The target is an AfsR/SARP family transcriptional regulator from Actinomadura.

Target sequence: MNFGILGPLTVWREGERLDLGTPKARVLLAVLLCHAGTPVPEDQLIGALWGDAPPKSAGKNVQTYVHRLRRRLGDPARVVRQGPGYLVSLVRDELDAARFEDLAAQGAPRRRPVSRRRRPAICAKR

Starting nanobody, numbered sequentially along its chain: EVQLVESGGGLVQPGGSLRLSCAASGFTFGNYFMSWVRQAPGKGLEWVSYIGWEGDYSNYADSVKGRFTISRDNSKNTLYLQMNSLRAEDTASYYCARNYGGSKRPDVWGQGTLVTVSS

Backbone model:
């Protein structure tokens, strides 16, 4: 499966682009992919989805979006609950931003891997 | 060939420490979450710990939190488990496993290393 966040959010499985459903489900996946490799706390997901105006049911709504996302991805093990949050389960080179980061590092002789911050535009806060 | 080879097991007294190593080959090590799984004699598999791609995230079973530390060195293609304050119930074969991030379904296993905690 291939995930893209360097441009618009895309997901490819066996050469077929997946339909990720509603805008909220797409935002949820985008946030998880921007933090791939670490869990995203539920309160951070709520902030990304609704900003300063979350509904009272925000926690329940996140669970619903996670359920829908799992169905759309075709594998419930792709979105994993970890403590108070969620993470996307992937091999690092399934993500275009991670592949780009690794290719950029190969072009530079012996650099210290500290404080390098390359953020796709989709990961910038609106 | 994808291979995971564990080492560092042995006999240790209760309260002692061991450091397990897992040498990985045949794949891009930094692309995978890695985990430790153990099997006590006559028992089923028990997940122990996993670690993210660059070692900046890890998680543990409640039974080992505060006593065990998972780590990795991607430049050496090696996974580690530092086991402190060992107890008799930690006696098991310890397996290195490769998996997707956060997944509990490893796709490649090592052959294991035996840890015996006995007086």
């Amino acid at each position: 499966m291939n995930f893209g966040i360097l441009g618009p959010l895309t997901v490819w499985r066996e050469g077929e682009r997946l339909d990720l459903g509603t805008p909220k489900a797409r935002v949820l996946l985008a946030v998880l992919l921007c933090h791939a490799g670490t869990p995203v706390p539920e309160d951070q997901l709520i902030g990304a989805l609704w900003g300063d105006a979350p509904p009272k049911s925000a926690g329940k709504n996140v669970q619903t979006y996670v359920h829908r996302l799992r169905r759309r991805l075709g594998d419930p093990a792709r979105v994993v609950r970890q403590g108070p949050g969620y993470l996307v389960s992937l091999v690092r080179d399934e993500l275009d931003a991670a592949r780009f980061e690794d290719l950029a590092a190969q072009g530079a002789p012996r650099r210290r891997p500290v404080s390098r911050r390359r953020r796709p535009a989709i990961c910038a806060k609106r | 060939e994808v291979q995971l080879v564990e080492s560092g097991g042995g006999l240790v007294q209760p309260g002692g420490s061991l450091r397990l190593s897992c040498a990985a080959s045949g794949f891009t090590f930094g692309n995978y979450f890695m985990s430790w799984v153990r099997q006590a004699p006559g028992k089923g598999l028990e997940w122990v710990s996993y670690i993210g791609w660059e070692g900046d995230y890890s998680n543990y079973a409640d039974s080992v939190k505060g006593r065990f530390t998972i780590s990795r060195d991607n430049s050496k293609n090696t996974l580690y488990l530092q086991m402190n304050s060992l107890r008799a119930e930690d006696t098991a074969s310890y397996y290195c496993a490769r998996n997707y991030g956060g997944s509990k379904r490893p796709d490649v296993w090592g052959q294991g290393t035996l840890v015996t905690v006995s007086s």

All structures and binding effects here are computed rather than measured, and may be mistaken.

## Design 1: N31I and F33W

Both swaps lie in the binder's CDR1. N31 rests against target V91, R92 and D93 and hydrogen-bonds to the latter two, while binder F33 lies on target G37. The pair is predicted to weaken binding, and no reliable binding pose emerges. Isoleucine's lack of a polar side chain or tryptophan's bulk could be responsible, but their effects cannot be separated.

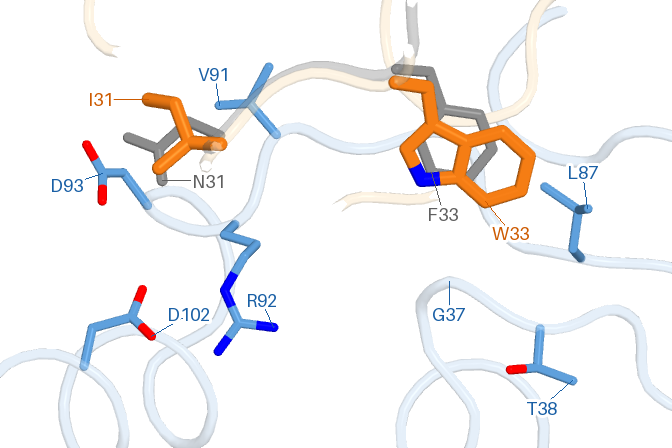
N31I and F33W near target G37, V91, R92 and D93, with old side chains in gray, new ones in orange and target residues in blue. These views use one predicted model apiece and draw its polar contacts as dashes; the text counts only contacts that most of the models share.

## Design 2: F33L and D56S

Leucine replaces the CDR1 ring that covers target G37, and serine replaces D56 in CDR2, which only grazes target T38. This design is inferior by the score and cannot be placed on the target with confidence. A flat ring may cover the exposed backbone of a glycine better than leucine does, although D56S could also contribute.

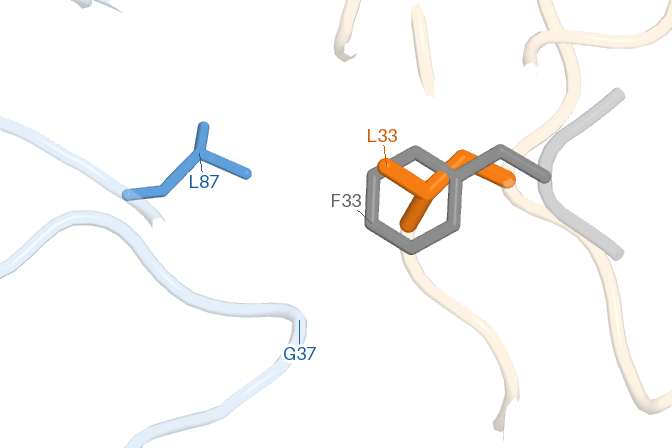
F33L beside target G37 and L87.

## Design 3: Y57Q and G102Y

In CDR2, Y57 leans on target P39 and hydrogen-bonds to Q82; in CDR3, G102 lightly brushes target V80, Q82, L87 and S89. Swapping both is expected to hurt. The resulting pose is uncertain, but glutamine plausibly gives up the favorable fit of a ring against proline, and tyrosine may be too large for the space around position 102.

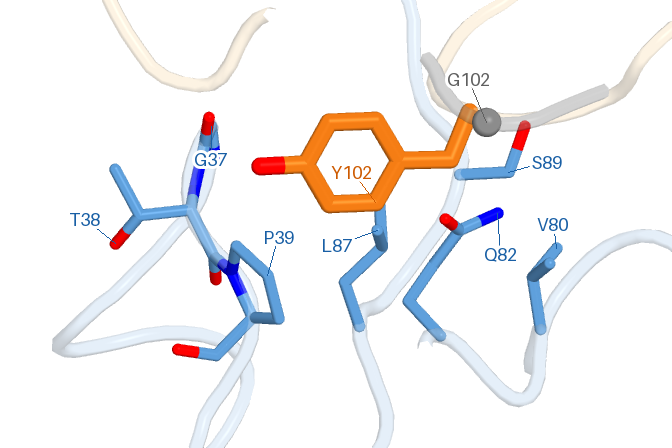
G102Y overlaid on the incumbent's pose, near target V80, Q82, L87 and S89.

## Design 4: G30E

This swap puts an acidic side chain on G30, a CDR1 residue in marginal contact with target R92. Binding is predicted to weaken. Although glutamate could in principle pair with arginine, no dependable complex supports such a pairing. The loop may need glycine's backbone freedom.

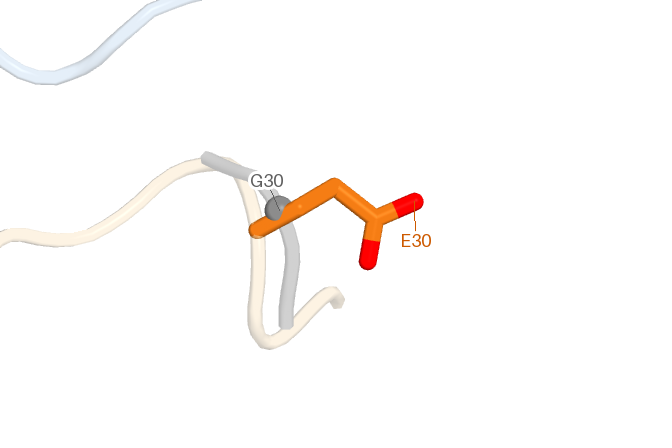
G30E, with no target residue close enough to be drawn.

## Design 5: Y100M and G101D

Adjacent CDR3 residues change together: Y100, which sits against target V91, and G101, which makes a backbone hydrogen bond to target S89. The score rates the result inferior, and its placement is unresolved. Forcing a charged side chain into a close backbone contact is a likely cost, though the loss of the ring may matter too.

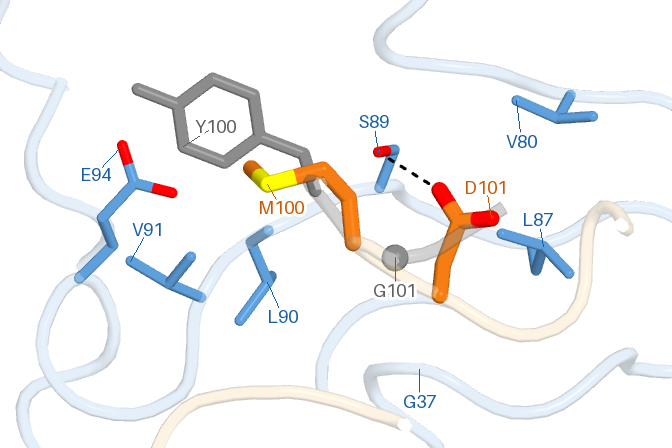
Y100M and G101D near target S89, L90 and V91.

## Design 6: G101M

Here binder G101, the hydrogen-bonding partner of target S89, changes alone to an uncharged residue. The swap is expected to hurt, and it yields no trustworthy pose. Charge cannot explain this outcome, which suggests that the position lacks room for a side chain or needs a conformation that glycine adopts most easily.

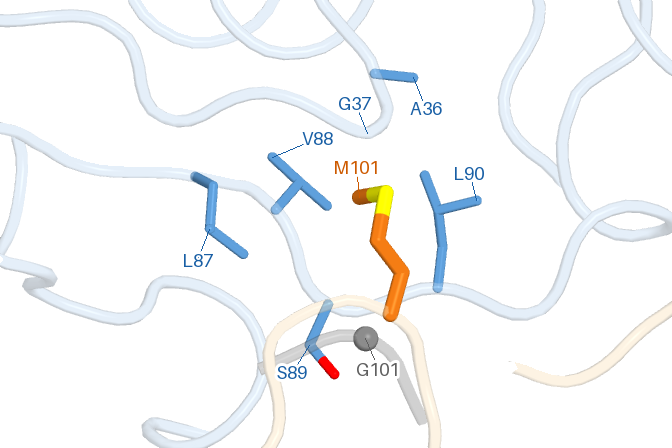
G101M among target A36, G37 and L87 through L90.

## Design 7: N59D and R105I

N59 in CDR2, which skims target Q82, becomes acidic, while R105 in CDR3, which forms a salt bridge with target D75, becomes hydrophobic. Together the swaps are predicted to weaken binding, and the complex is poorly defined. Isoleucine cannot keep the charge pairing, a reasonable explanation that leaves the role of N59D open.

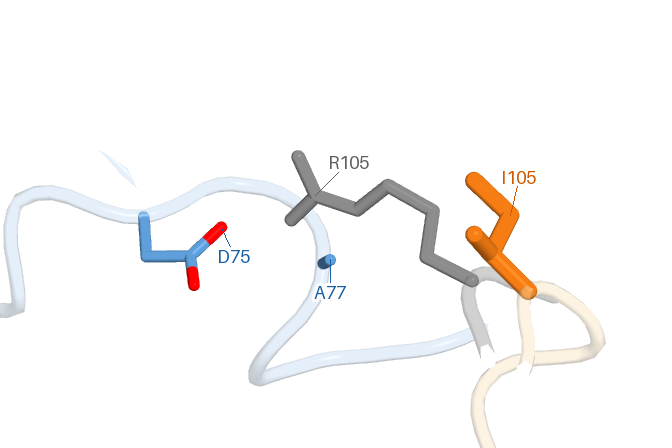
R105I overlaid on the incumbent's pose, beside target D75 and A77.

## Design 8: G30D

Aspartate, the shorter acid, now replaces binder G30 at the fringe of target R92. The design is inferior by the score, so the starting sequence remains the incumbent. As with glutamate, no convincing pose is found. The site may prefer glycine or simply disfavor negative charge; acidic swaps alone cannot distinguish these readings.

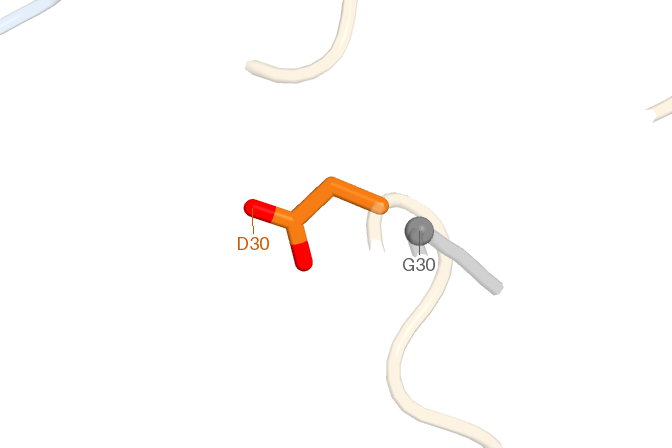
G30D, with no target residue within drawing distance.

## Design 9: E54G and Y100I

One swap removes the side chain of E54 in CDR2, which forms a salt bridge with target R92. The other puts isoleucine in place of the CDR3 tyrosine lying against target V91. The combination is predicted to strengthen binding and becomes the incumbent.

Binder G54 has no persistent target contact, whereas I100 touches target L90 and V91 and makes a backbone hydrogen bond to S89. A wholly nonpolar side chain may seat CDR3 better here, or glycine may relax CDR2. Neither swap can take sole credit, but the salt bridge appears dispensable in this combination.

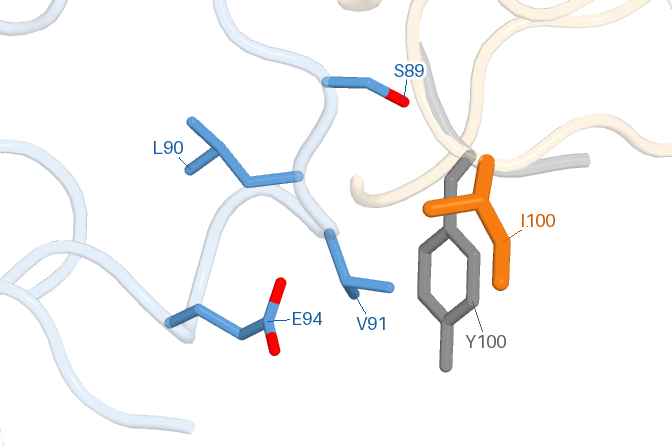
Y100I beside target S89, L90, V91 and E94.

## Design 10: Y32A

Y32 in CDR1, which presses against target V91, is trimmed to alanine. This is expected to hurt greatly, and the binder no longer has a well-defined position. A methyl group probably cannot replace the ring's coverage of the hydrophobic valine, and the ring may also support the binder's own loops.

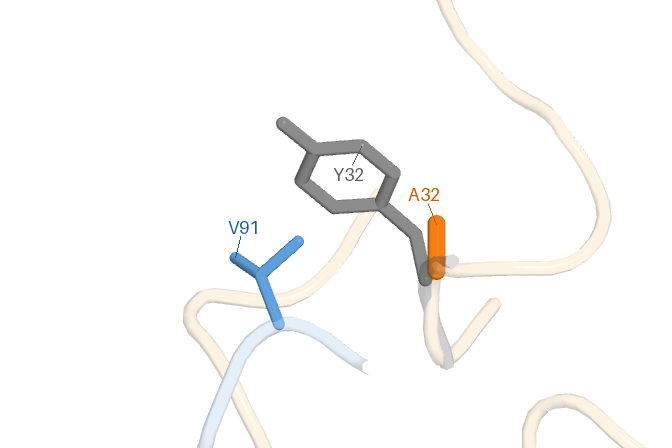
Y32A overlaid on the incumbent's pose, next to target V91.

## Design 11: G102E

Glutamate replaces G102 in CDR3, where the binder passes lightly over target V80, Q82, L87 and S89. By the score, the design is far inferior to the incumbent. Its contacts cannot be assigned reliably, but a long, charged side chain may crowd this partly hydrophobic surface. Crowding would also fit the earlier design containing G102Y.

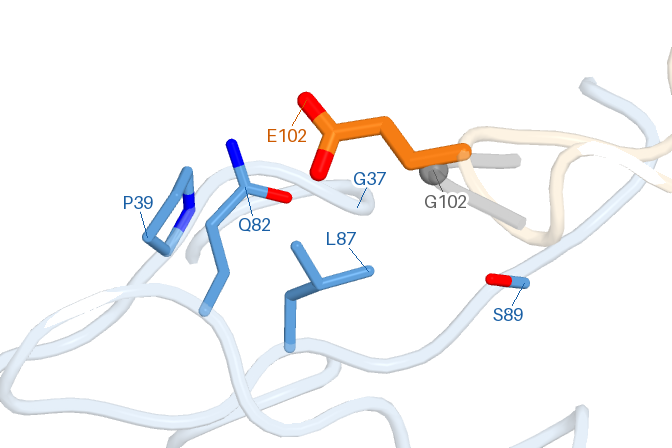
G102E near target G37, P39, Q82, L87 and S89.

## Design 12: Y50T

Y50 in CDR2 both lies against target Q82 and hydrogen-bonds to it. Shortening it to threonine is expected to help, and the swap joins E54G and Y100I in the incumbent. Binder T50 makes no lasting contact with the target, so the contacts do not explain the gain. A smaller residue might give neighboring side chains room to settle.

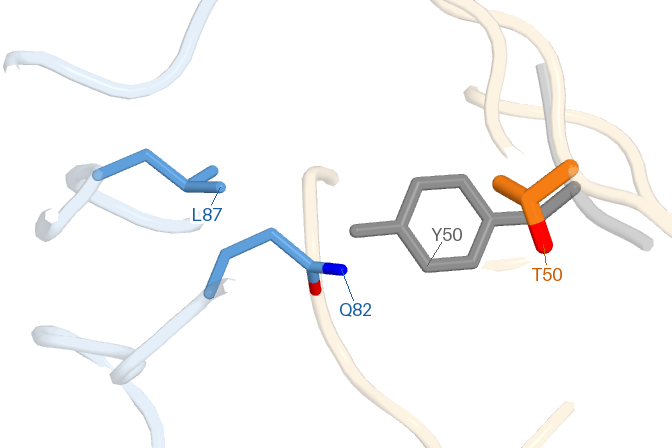
Y50T with target Q82 and L87.

## Design 13: G101Q

In the current incumbent, the backbone of binder G101 hydrogen-bonds to the backbone of target L90. Introducing glutamine is predicted to weaken binding sharply, and leaves no credible pose. A neutral polar side chain thus fares poorly, as hydrophobic methionine does, reinforcing the inference that this close approach depends on glycine.

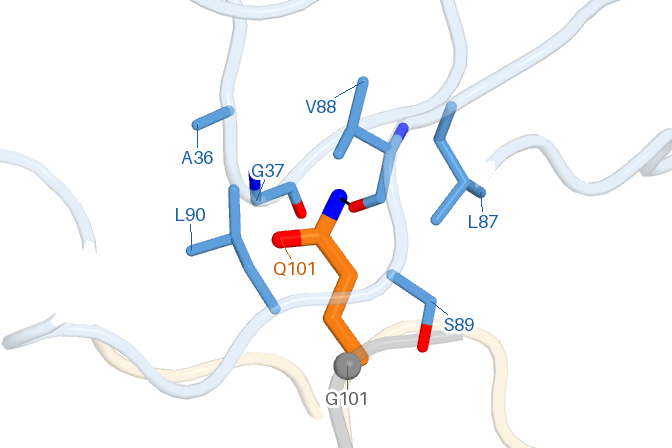
G101Q among target A36, G37 and L87 through L90.

## Design 14: P106F

Phenylalanine replaces P106, a CDR3 residue with no sustained target contact. The design is superior by the score, and the swap is carried forward.

The new ring has no regular target partner either, but contacts shift elsewhere. Binder R105 recovers its salt bridge with target D75, which the preceding incumbent lacks, while binder I100 loses its packing against target L90 and V91. The benefit is therefore probably indirect, perhaps because removing proline's backbone constraint lets the loop rearrange.

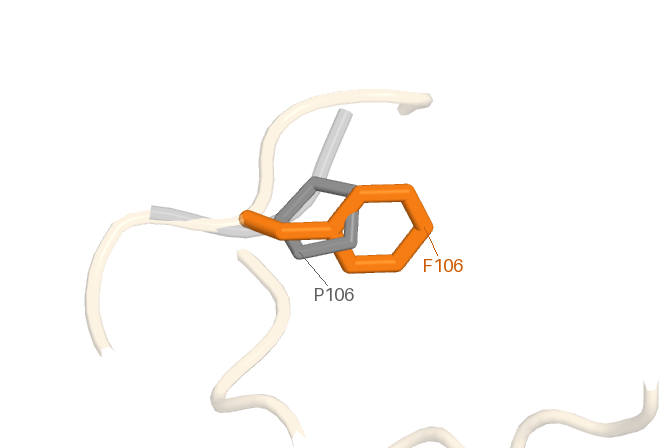
P106F, with no target residue near enough to appear.

## Design 15: W53D and G101L

W53 in CDR2 spreads across target A36, G37, L90 and R92, and binder G101 now makes its backbone hydrogen bond to target S89. Replacing both is expected to hurt severely, and the binding geometry becomes uncertain. Aspartate cannot reproduce tryptophan's broad surface, yet other swaps at position 101 are damaging alone, so the cost of W53D itself is unknown.

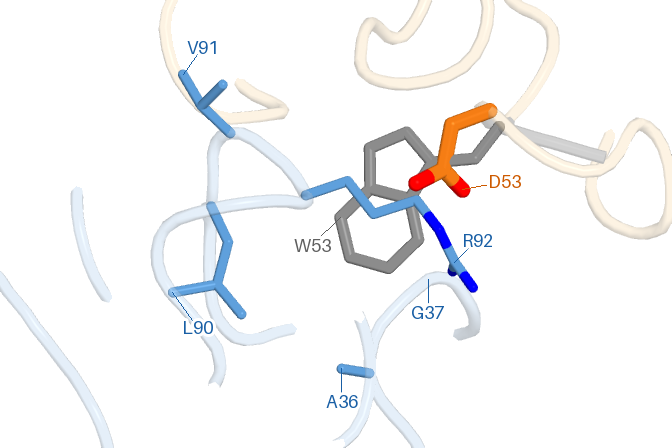
W53D overlaid on the incumbent's pose, near target A36, G37, L90 and R92.

## Design 16: I100F

Binder I100, which at this stage keeps only its backbone hydrogen bond to target S89, becomes phenylalanine. The swap is predicted to strengthen binding substantially and is retained.

F100 nestles against target A77, R78, S89, L90 and V91. Elsewhere, target Q82 gains hydrogen bonds from binder N59 and the backbone of binder G102. The broad, nonpolar ring likely bridges the target's helix and loop, steadying the wider interface. The original tyrosine is also aromatic, but it sits in a different sequence background, so the effect of its hydroxyl is not isolated.

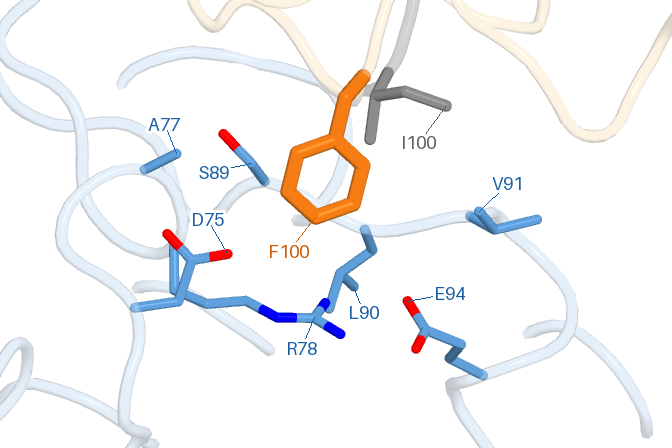
I100F among target A77, R78, S89, L90 and V91.

## What the target favors

The best design overall is design 16, which carries Y50T, E54G, Y100F and P106F relative to the start. It is far superior to the starting nanobody by the score, and its interface is predicted with confidence.

Final sequence: EVQLVESGGGLVQPGGSLRLSCAASGFTFGNYFMSWVRQAPGKGLEWVSTIGWGGDYSNYADSVKGRFTISRDNSKNTLYLQMNSLRAEDTASYYCARNFGGSKRFDVWGQGTLVTVSS

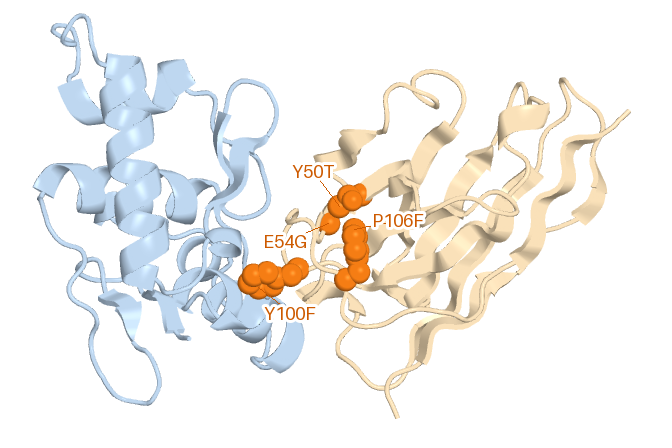
The whole final complex, with the target in pale blue, the binder in pale orange and side chains that differ from the start as orange spheres.

The predictions favor a binder that covers the target's loops with aromatic side chains. The clearest evidence is for binder F100, which reaches from target A77 and R78 to S89 through V91, and for binder Y32 against target V91. Binder F33, W53 and Y57 extend this coverage over target A36 through P39, although each is altered only alongside another swap, so their individual importance is less certain.

Polar contacts complete the modelled interface. The amide-bearing N31 of the binder engages target R92 and D93; binder Y57, N59 and G102 hydrogen-bond to target Q82; and binder R105 supplies a positive charge for target D75. Not every starting contact needs preserving, since the favored design has small residues at binder positions 50 and 54. Phenylalanine at position 106 also appears to help without a direct contact.

The predictions disfavor acids at binder position 30 and the removal of the ring at position 32. Most consistently, they disfavor added bulk at positions 101 and 102, where glycine appears to let the CDR3 backbone lie close enough to the target to hydrogen-bond with it.